Researcher: The target is a bacterial sulfurtransferase TusA family protein: MSGSIKPNFFLDISSDFCPMTFVKTKLQLQKMASGEILEVKLSEGEPLESVPENVELDGHKIISIKPNGNDSRVLIKKA

The starting antibody Fv, numbered sequentially along each chain, is: VH: QVQLQESGPGLVAPSQSLSITCTVSGFSLTSYSVNWVRQPPGKGLEWLGMIYDFGETEYNSALKSRLSISKDNSKSQVFLKMNSLHTDDTARYYCARDFLLSLDYWGQGTTLTVSS VL: DIVLTQSPASLSASVGETVTITCRASGNFSYFLAWYQQKQGKSPQLLVYSVRKLADGVPSRFSGSGSGTQYSLKINSLQPEDFGSYYCQHHVDFIKTFGGGTKLEIK

Here is the predicted structure of the unmutated complex.
């Protein structure tokens, strides 16, 4: 099971700008059931600085972050 | 107030197994992940592994074959087990709470000495 | 695996001076780098998370910066309570890695 955590949903916000990056992430999480996992593709810079922190402030948890070129893949567990 | 407290055997012989308990308070193990970190005397910090709030574990690849992390959510306890101890495993062992992939609260640590 | 190289390994400075400690990553790097302070005989304490965000209660004389493979912790106007060891820590994928540490001695 280690390293095999699989997301239930995927969201690509790598082409979005603040505030739409967090707005889209929040809306997707609201559709999900507790314990489900969302993978988010987001760009380096401000989105990577703000989206994970705002997600944890909303009570969800950041599981992992994996760099992928100029973007990162972030796994989020819905509270 | 968030607290973590480690307890362990203090002294263990080589080739034996270590078992350390981390008792937490002020937060739920179903809401936060917990990490284990060690520090040999006079040396730096080494991450050992973690257990997620949902029960999955991850380990330092160099130590993975000897490590096991588990928890009892109802007792607010996280357990570290390490097999086949060497004298190089002599260190202070910490548990710490995960926040934004960082370690925001640490226990006081418990010292393990591996010696004949 | 990512290797984190801290420099300098040790340094001495006077109260009131400004010092900078660096942390360099060997490969692909996420934005989740933290800094910890460890005073002699005590547990580490989180100073900075997410590169530049100060943990609760940390004085504003501490600041973090960096991007890519290079990160720094700056301490303005050193105080006597700032001596000790400092560690960077990085998280990539599911793995955490610590830097080798920097021992800061106050003259």
């Amino acid at each position: 099971m280690s390293g095999s955590i699989k997301p239930n949903f995927f969201l690509d916000i790598s082409s979005d700008f603040c505030p739409m990056t967090f707005v889209k992430t929040k809306l997707q999480l609201q559709k999900m059931a507790s314990g489900e996992i969302l993978e988010v593709k987001l760009s380096e810079g401000e989105p990577l600085e703000s989206v994970p922190e705002n997600v944890e402030l909303d009570g969800h948890k950041i599981i992992s972050i994996k760099p992928n070129g100029n973007d990162s893949r972030v796994l989020i567990k819905k509270a | 107030q968030v607290q973590l407290q480690e307890s362990g055997p203090g002294l263990v012989a080589p080739s034996q197994s270590l078992s350390i308990t981390c008792t937490v308070s002020g937060f739920s193990l179903t809401s936060y992940s917990v990490n284990w970190v060690r520090q040999p005397p006079g040396k730096g910090l080494e991450w050992l592994g973690m257990i997620y709030d949902f029960g999955e574990t991850e380990y330092n690849s160099a130590l993975k074959s000897r490590l096991s992390i588990s928890k009892d959510n109802s007792k607010s306890q996280v357990f570290l087990k390490m097999n086949s101890l060497h004298t190089d495993d002599t260190a202070r062992y910490y548990c710490a709470r995960d926040f934004l992939l960082s370690l925001d609260y640490w226990g006081q640590g418990t010292t393990l000495t591996v010696s004949s | 695996d990512i290797v984190l190289t801290q420099s300098p390994a040790s340094l001495s400075a006077s109260v009131g001076e400004t010092v900078t400690i660096t942390c360099r990553a060997s490969g692909n790097f996420s934005y989740f780098l933290a800094w910890y302070q460890q005073k002699q005989g005590k547990s580490p304490q989180l100073l900075v998370y997410s590169v530049r965000k100060l943990a609760d209660g940390v004085p504003s004389r501490f600041s973090g910066s960096g991007s890519g493979t290079q990160y720094s912790l700056k301490i303005n106007s050193l105080q006597p309570e700032d001596f000790g060891s400092y560690y960077c820590q990085h998280h990539v994928d599911f793995i955490k890695t610590f830097g080798g540490g920097t021992k800061l001695e106050i003259k």

Modeller: Every structure and binding outcome here is computed rather than measured.

Researcher: Round one puts glycine in place of heavy-chain Asp53 and isoleucine in place of heavy-chain Thr57, both in CDR-H2. I claim it binds better. Agree?

Modeller: Disagree; predicted binding is worse, so the start remains the running best. Glycine gives up the salt bridge to target Lys77, the likely cost. Thr57 only grazed the target, and isoleucine finds no steady contact.

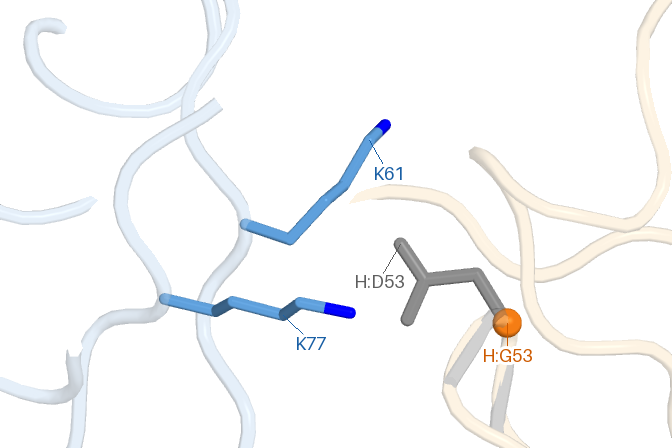
Heavy-chain glycine in place of Asp53 near target Lys61 and Lys77, with the old side chain gray, the new orange and the target blue. Only one of the repeated predictions is pictured each time, with dashes for its possible hydrogen bonds; the discussion ignores those that don't recur across predictions.

Researcher: Do tyrosine in place of heavy-chain Ser31 and glutamine in place of light-chain Phe32, both in CDR1 loops, improve affinity?

Modeller: Yes, predicted affinity improves, and this becomes the running best. Tyrosine, like serine, just brushes target Lys61. Glutamine keeps target Ile65 but loses Pro52, while light-chain Asp93 gains contact with target Lys66. These shifts don't clearly explain the gain.

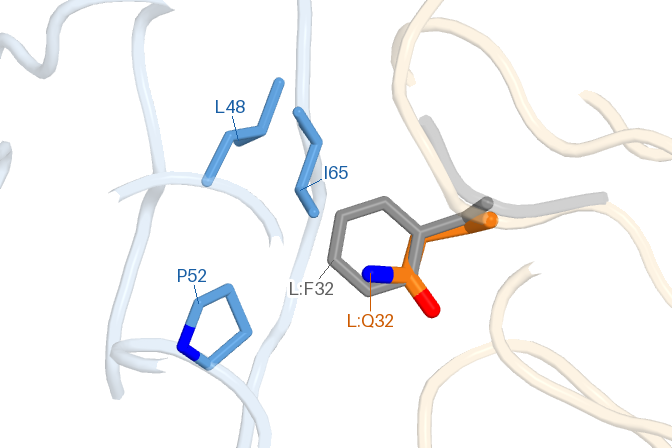
Light-chain glutamine in place of Phe32, with target Leu48, Pro52 and Ile65.

Researcher: Is binding worse with phenylalanine in place of heavy-chain Tyr52 in CDR-H2 and tyrosine in place of heavy-chain Phe99 in CDR-H3?

Modeller: Yes, it is predicted to be far worse. Without its hydroxyl, residue 52 loses a hydrogen bond to the backbone of target Ile63, and contact with Ile5 goes too. Residue 99 stays marginal. The lost bond may contribute, but neither mutation is isolated.

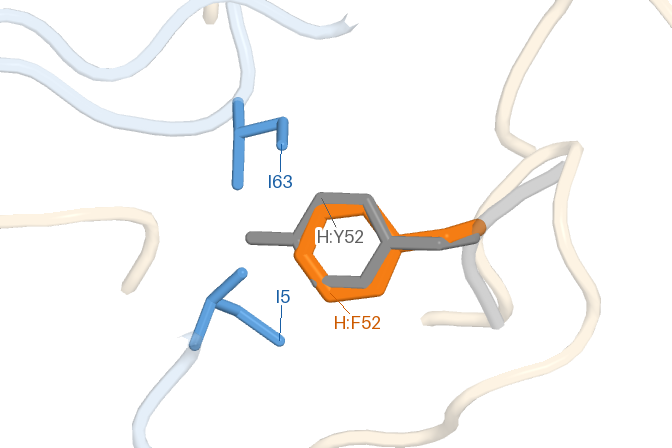
Heavy-chain phenylalanine in place of Tyr52, with target Ile5 and Ile63.

Researcher: True or false: phenylalanine in place of heavy-chain Leu100 and arginine in place of heavy-chain Leu101 favor binding.

Modeller: False; they strongly disfavor predicted binding. These CDR-H3 leucines lay against target Pro52, Glu53 and Glu56, and against Ile62, Ser64 and Ile65, respectively. The variant has no reliable docked position. A charge among isoleucines or an ill-fitting ring could be responsible.

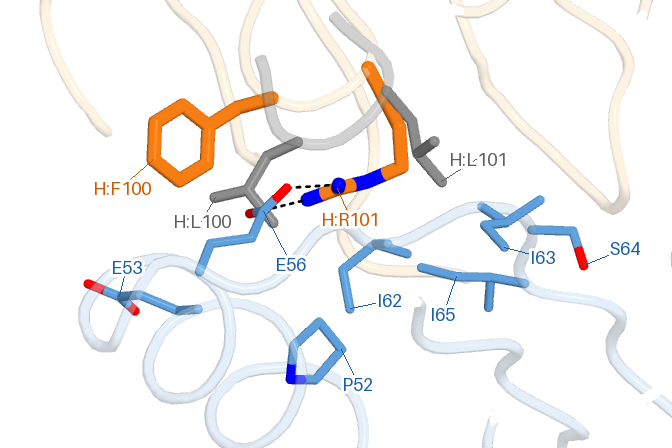
Heavy-chain phenylalanine and arginine in place of Leu100 and Leu101, with target Pro52, Glu56, Ile62 and Ile65.

Researcher: Does serine in place of heavy-chain Phe54, with phenylalanine in place of heavy-chain Leu100, make it stickier?

Modeller: No, far less sticky in the model, again with an uncertain placement. Serine removes the CDR-H2 ring that covered target Ile5, Ile63 and Lys77. Phe100 is common to both unplaced variants, so it is suspect too.

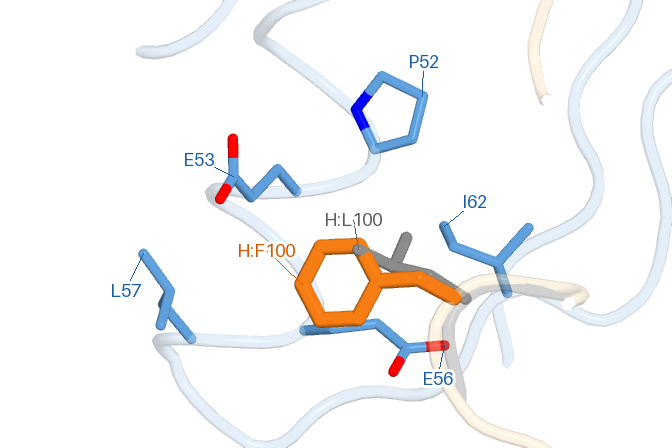
Heavy-chain phenylalanine in place of Leu100, overlaid on the earlier design's pose near target Pro52, Glu53 and Glu56.

Researcher: I claim arginine in place of heavy-chain Leu100 and tyrosine in place of light-chain Gln32 beat the running best.

Modeller: Agreed, predicted binding is better, and both carry forward. Tyrosine keeps target Ile65, adds Pro52 and Ile62, and hydrogen-bonds to Glu56, suiting a patch that mixes greasy and acidic groups. Arginine rests only on that glutamate, with a complementary charge. Heavy-chain Tyr31 also gains a backbone hydrogen bond to target Lys61. Either mutation could deserve the credit.

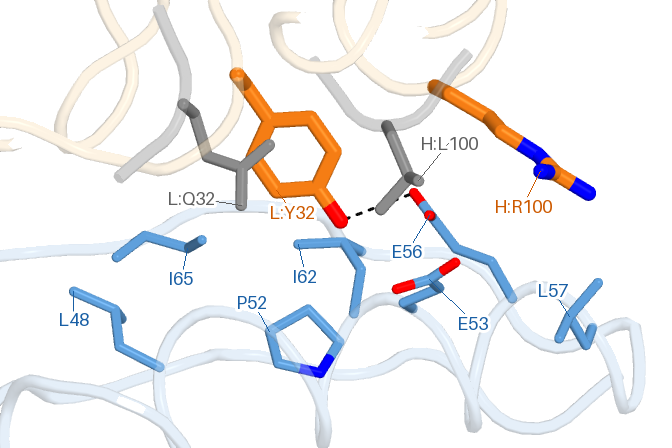
Light-chain tyrosine in place of Gln32 and heavy-chain arginine in place of Leu100, with target Pro52, Glu56, Ile62 and Ile65.

Researcher: Do glutamate in place of heavy-chain Asp53 and tyrosine in place of heavy-chain Phe54 raise affinity?

Modeller: No, predicted affinity is far poorer. Glutamate keeps the salt bridge to target Lys77, but the ring no longer lies against that lysine, and heavy-chain Tyr52 and Glu56 lose target Ile5. This loop may have little room for larger side chains.

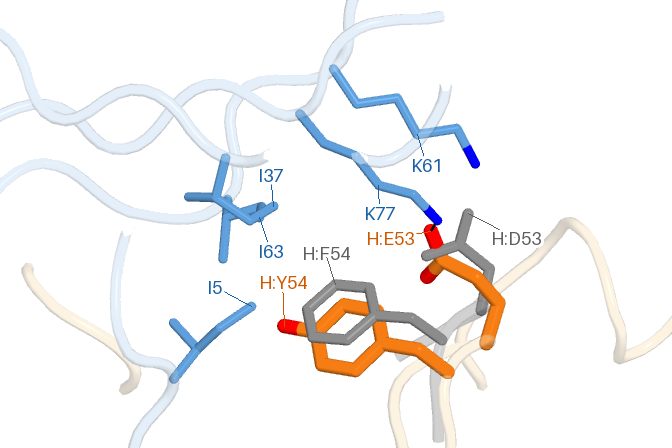
Heavy-chain glutamate and tyrosine in place of Asp53 and Phe54, with target Ile5, Ile63 and Lys77.

Researcher: Is it worse with aspartate in place of heavy-chain Ser33 in CDR-H1 and phenylalanine in place of heavy-chain Tyr52?

Modeller: No, it is predicted to be equivalent, so the running best stands. Aspartate reaches target Lys61 with a salt bridge where serine had no steady contact. That perhaps offsets the lost hydrogen bond to target Ile63.

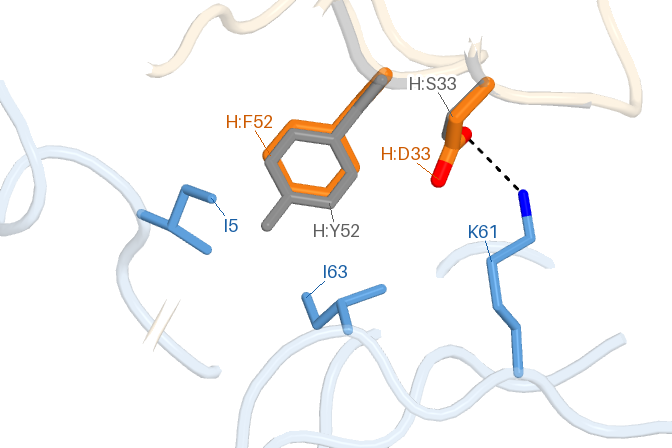
Heavy-chain aspartate and phenylalanine in place of Ser33 and Tyr52, with target Ile5, Lys61 and Ile63.

Researcher: True or false: phenylalanine in place of heavy-chain Leu101 and serine in place of light-chain Arg52 in CDR-L2 favor binding.

Modeller: False; predicted binding falls sharply. Serine drops the salt bridge to target Glu49. Phenylalanine spreads from target Ile62 onto Ile63 and Ser64, but light-chain Tyr32 loses target Ile62 and Glu56, suggesting crowding. A new bridge from heavy-chain Arg100 to that glutamate doesn't rescue it.

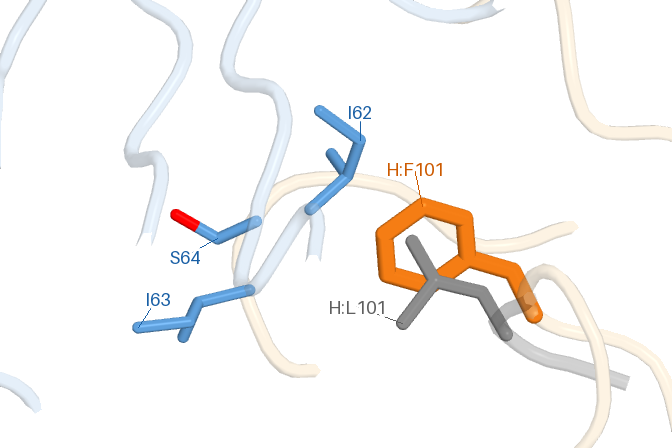
Heavy-chain phenylalanine in place of Leu101, with target Ile62, Ile63 and Ser64.

Researcher: Is it stickier with phenylalanine in place of heavy-chain Tyr52 and serine in place of light-chain Arg52?

Modeller: No, it is modelled as less sticky. The ring still touches target Ile5 and Ile63, but the hydrogen bond to Ile63 and the salt bridge to Glu49 vanish, apparently with nothing to compensate.

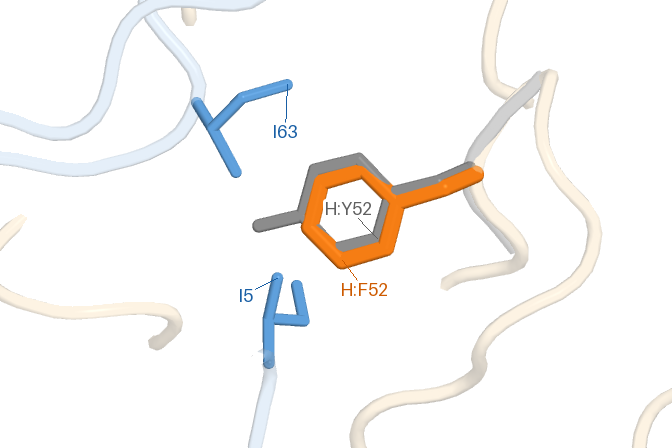
Heavy-chain phenylalanine in place of Tyr52, with target Ile5 and Ile63.

Researcher: I claim serine in place of heavy-chain Glu58 in CDR-H2 and glutamate in place of light-chain Asn28 in CDR-L1 make a better binder.

Modeller: Agreed, predicted binding improves, giving a new running best. Glu58 skimmed target Ile5 and Asn28 lay against target Pro67, yet neither replacement holds a contact. Light-chain Tyr31 gains target Glu53 while other packing is lost, so the contacts leave this unexplained.

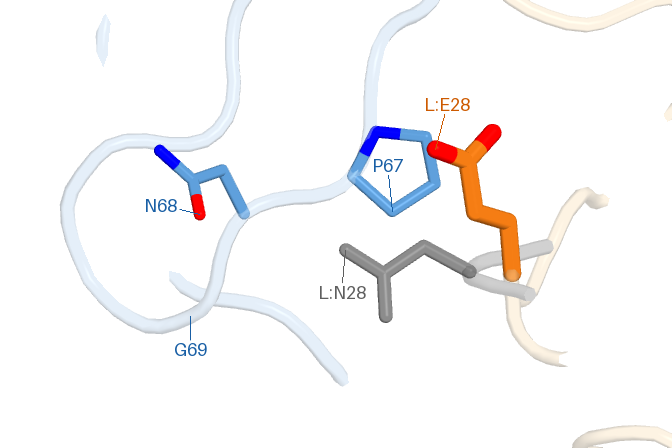
Light-chain glutamate in place of Asn28, with target Pro67, Asn68 and Gly69.

Researcher: Does affinity improve with arginine in place of heavy-chain Tyr32 and lysine in place of light-chain Tyr31, both in CDR1 loops?

Modeller: No, predicted affinity is poorer. Arginine puts a positive charge beside target Lys61, which tyrosine only grazed, and probably repels it. The new lysine hydrogen-bonds to the backbone of target Glu49 but gives up the ring's contact with Glu53.

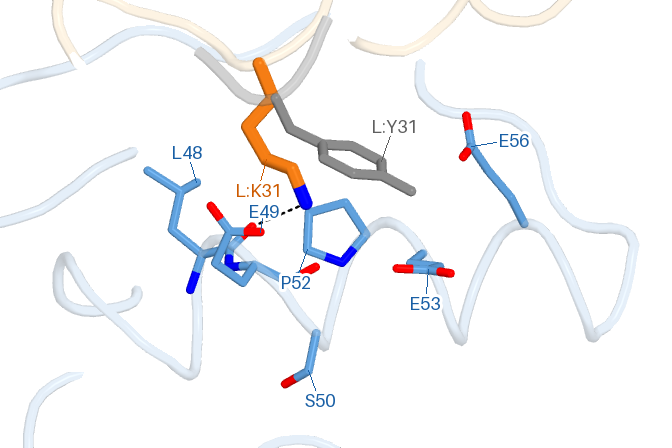
Light-chain lysine in place of Tyr31, with target Glu49, Pro52 and Glu53.

Researcher: Is binding worse with serine in place of heavy-chain Tyr31 and aspartate in place of heavy-chain Tyr32?

Modeller: No, the prediction is about equal, and neither is kept. Serine retains the backbone hydrogen bond to target Lys61 but loses the packing, while aspartate adds a salt bridge there. The effects may cancel.

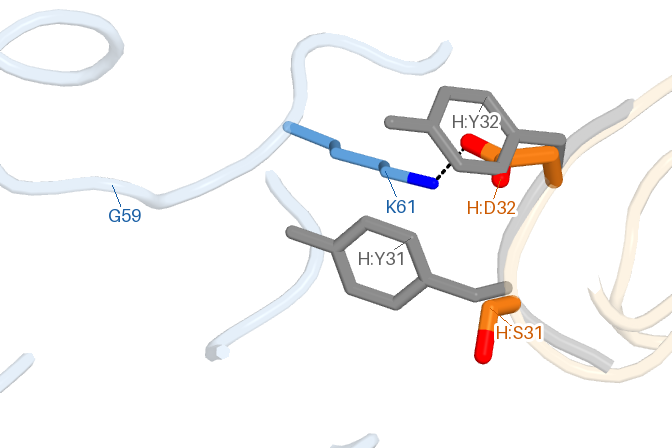
Heavy-chain serine and aspartate in place of Tyr31 and Tyr32, with target Gly59 and Lys61.

Researcher: True or false: glutamate in place of heavy-chain Tyr32 and phenylalanine in place of light-chain Tyr32 favor binding.

Modeller: False; they disfavor predicted binding. Glutamate pairs with target Lys61, and heavy-chain Arg100 with target Glu56. But phenylalanine loses target Pro52 and the hydrogen bond to Glu56, which suggests the light-chain hydroxyl matters.

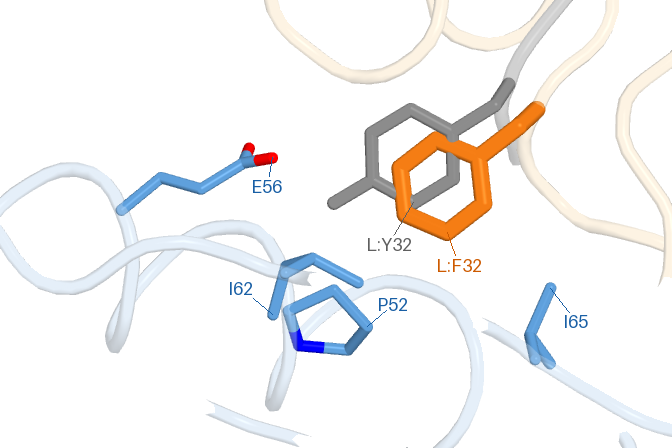
Light-chain phenylalanine in place of Tyr32, with target Pro52, Glu56, Ile62 and Ile65.

Researcher: Do phenylalanine in place of heavy-chain Glu56 and leucine in place of heavy-chain Tyr59, both in CDR-H2, make it stickier?

Modeller: No, it is predicted to be about equally sticky, so the running best holds. Glutamate touched only target Ile5; phenylalanine spans Met1 through Ile5, and neighboring residues hydrogen-bond to Met1. Residue 59 stays out of contact. That terminus may be too flexible to reward gripping.

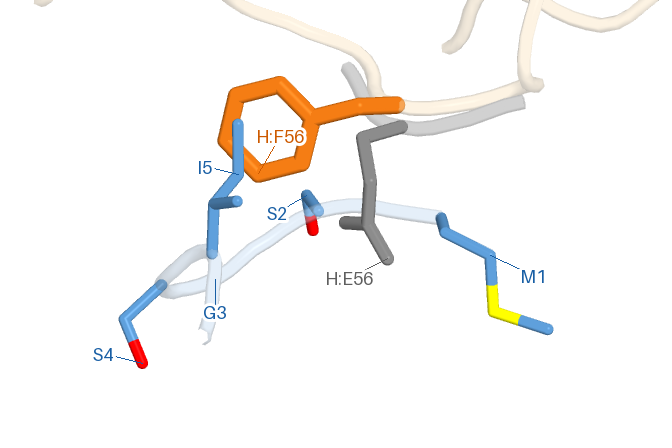
Heavy-chain phenylalanine in place of Glu56, with target Met1 through Ile5.

Researcher: I claim lysine in place of heavy-chain Thr57 and phenylalanine in place of light-chain Tyr31 bind better.

Modeller: Disagree; predicted binding is about equal, and neither is adopted. Lysine, like threonine, only skims the target's N-terminus. Phenylalanine keeps target Glu49 and trades Glu53 for Leu48, so this hydroxyl seems dispensable.

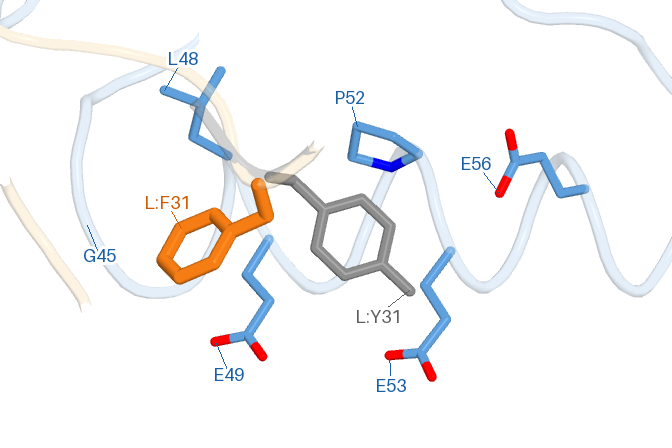
Light-chain phenylalanine in place of Tyr31, with target Leu48, Glu49 and Glu53.

Researcher: Do tryptophan in place of light-chain Phe29 in CDR-L1 and phenylalanine in place of light-chain Ser50 in CDR-L2 improve affinity?

Modeller: No, predicted affinity is about equal. Both old residues hardly reached the target. Tryptophan now meets target Glu44, Leu48 and Pro67, and phenylalanine meets Glu49 and Glu53. Covering acidic groups with rings may cost as much as the packing earns.

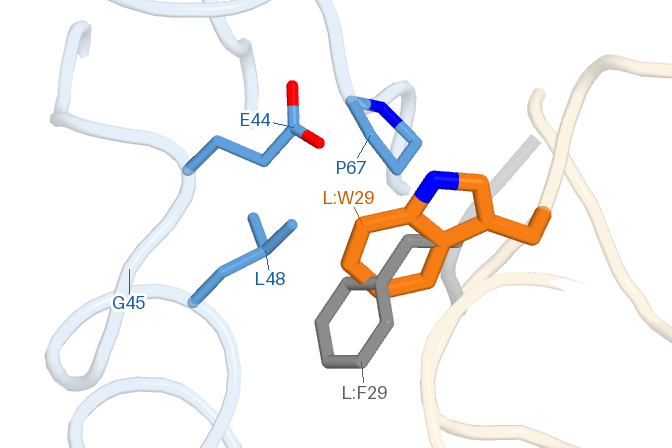
Light-chain tryptophan in place of Phe29, with target Glu44, Leu48 and Pro67.

Researcher: Which design is best overall?

Modeller: The round eleven design, predicted to bind far better than the start, with a confidently modelled interface. It carries heavy-chain Tyr31, Ser58 and Arg100, and light-chain Glu28 and Tyr32: VH: QVQLQESGPGLVAPSQSLSITCTVSGFSLTYYSVNWVRQPPGKGLEWLGMIYDFGETSYNSALKSRLSISKDNSKSQVFLKMNSLHTDDTARYYCARDFRLSLDYWGQGTTLTVSS VL: DIVLTQSPASLSASVGETVTITCRASGEFSYYLAWYQQKQGKSPQLLVYSVRKLADGVPSRFSGSGSGTQYSLKINSLQPEDFGSYYCQHHVDFIKTFGGGTKLEIK

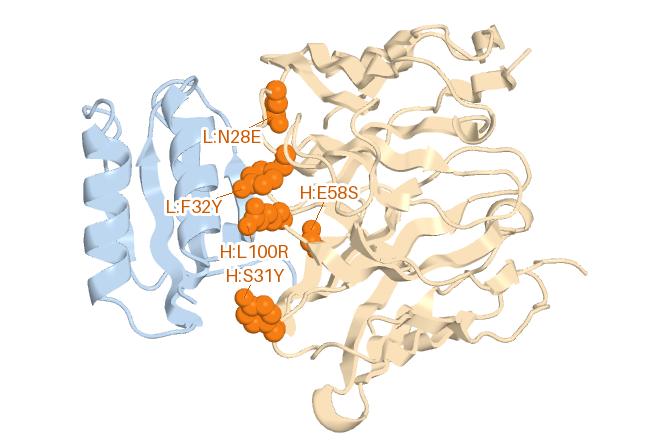
The final complex, with the target pale blue, the binder pale orange and side chains differing from the start as orange spheres.

Researcher: What does this target want from a binder?

Modeller: The predictions favor hydrophobic cover for its strand residues: heavy-chain Phe54 and light-chain Phe94 over target Ile5 and Ile63, and heavy-chain Leu101 on target Ile62. They favor tyrosines that both pack and hydrogen-bond, heavy-chain Tyr52 at target Ile63 and light-chain Tyr32 at target Glu56.

Charges should be complementary: light-chain Arg52 and Lys53 and heavy-chain Arg100 facing the target's acidic helix, heavy-chain Asp53 facing target Lys77, and light-chain Asp93 facing target Lys66 while pairing backbones with Ile65.

Though all mutations came in pairs, the predictions argue against phenylalanine at heavy-chain 100, bulkier residues at heavy-chain 53, 54 or 101, positive charge beside target Lys61, and removing the salt bridges to target Glu49 or Lys77. Extra contacts at the rim or the target's N-terminus bring no clear predicted gain.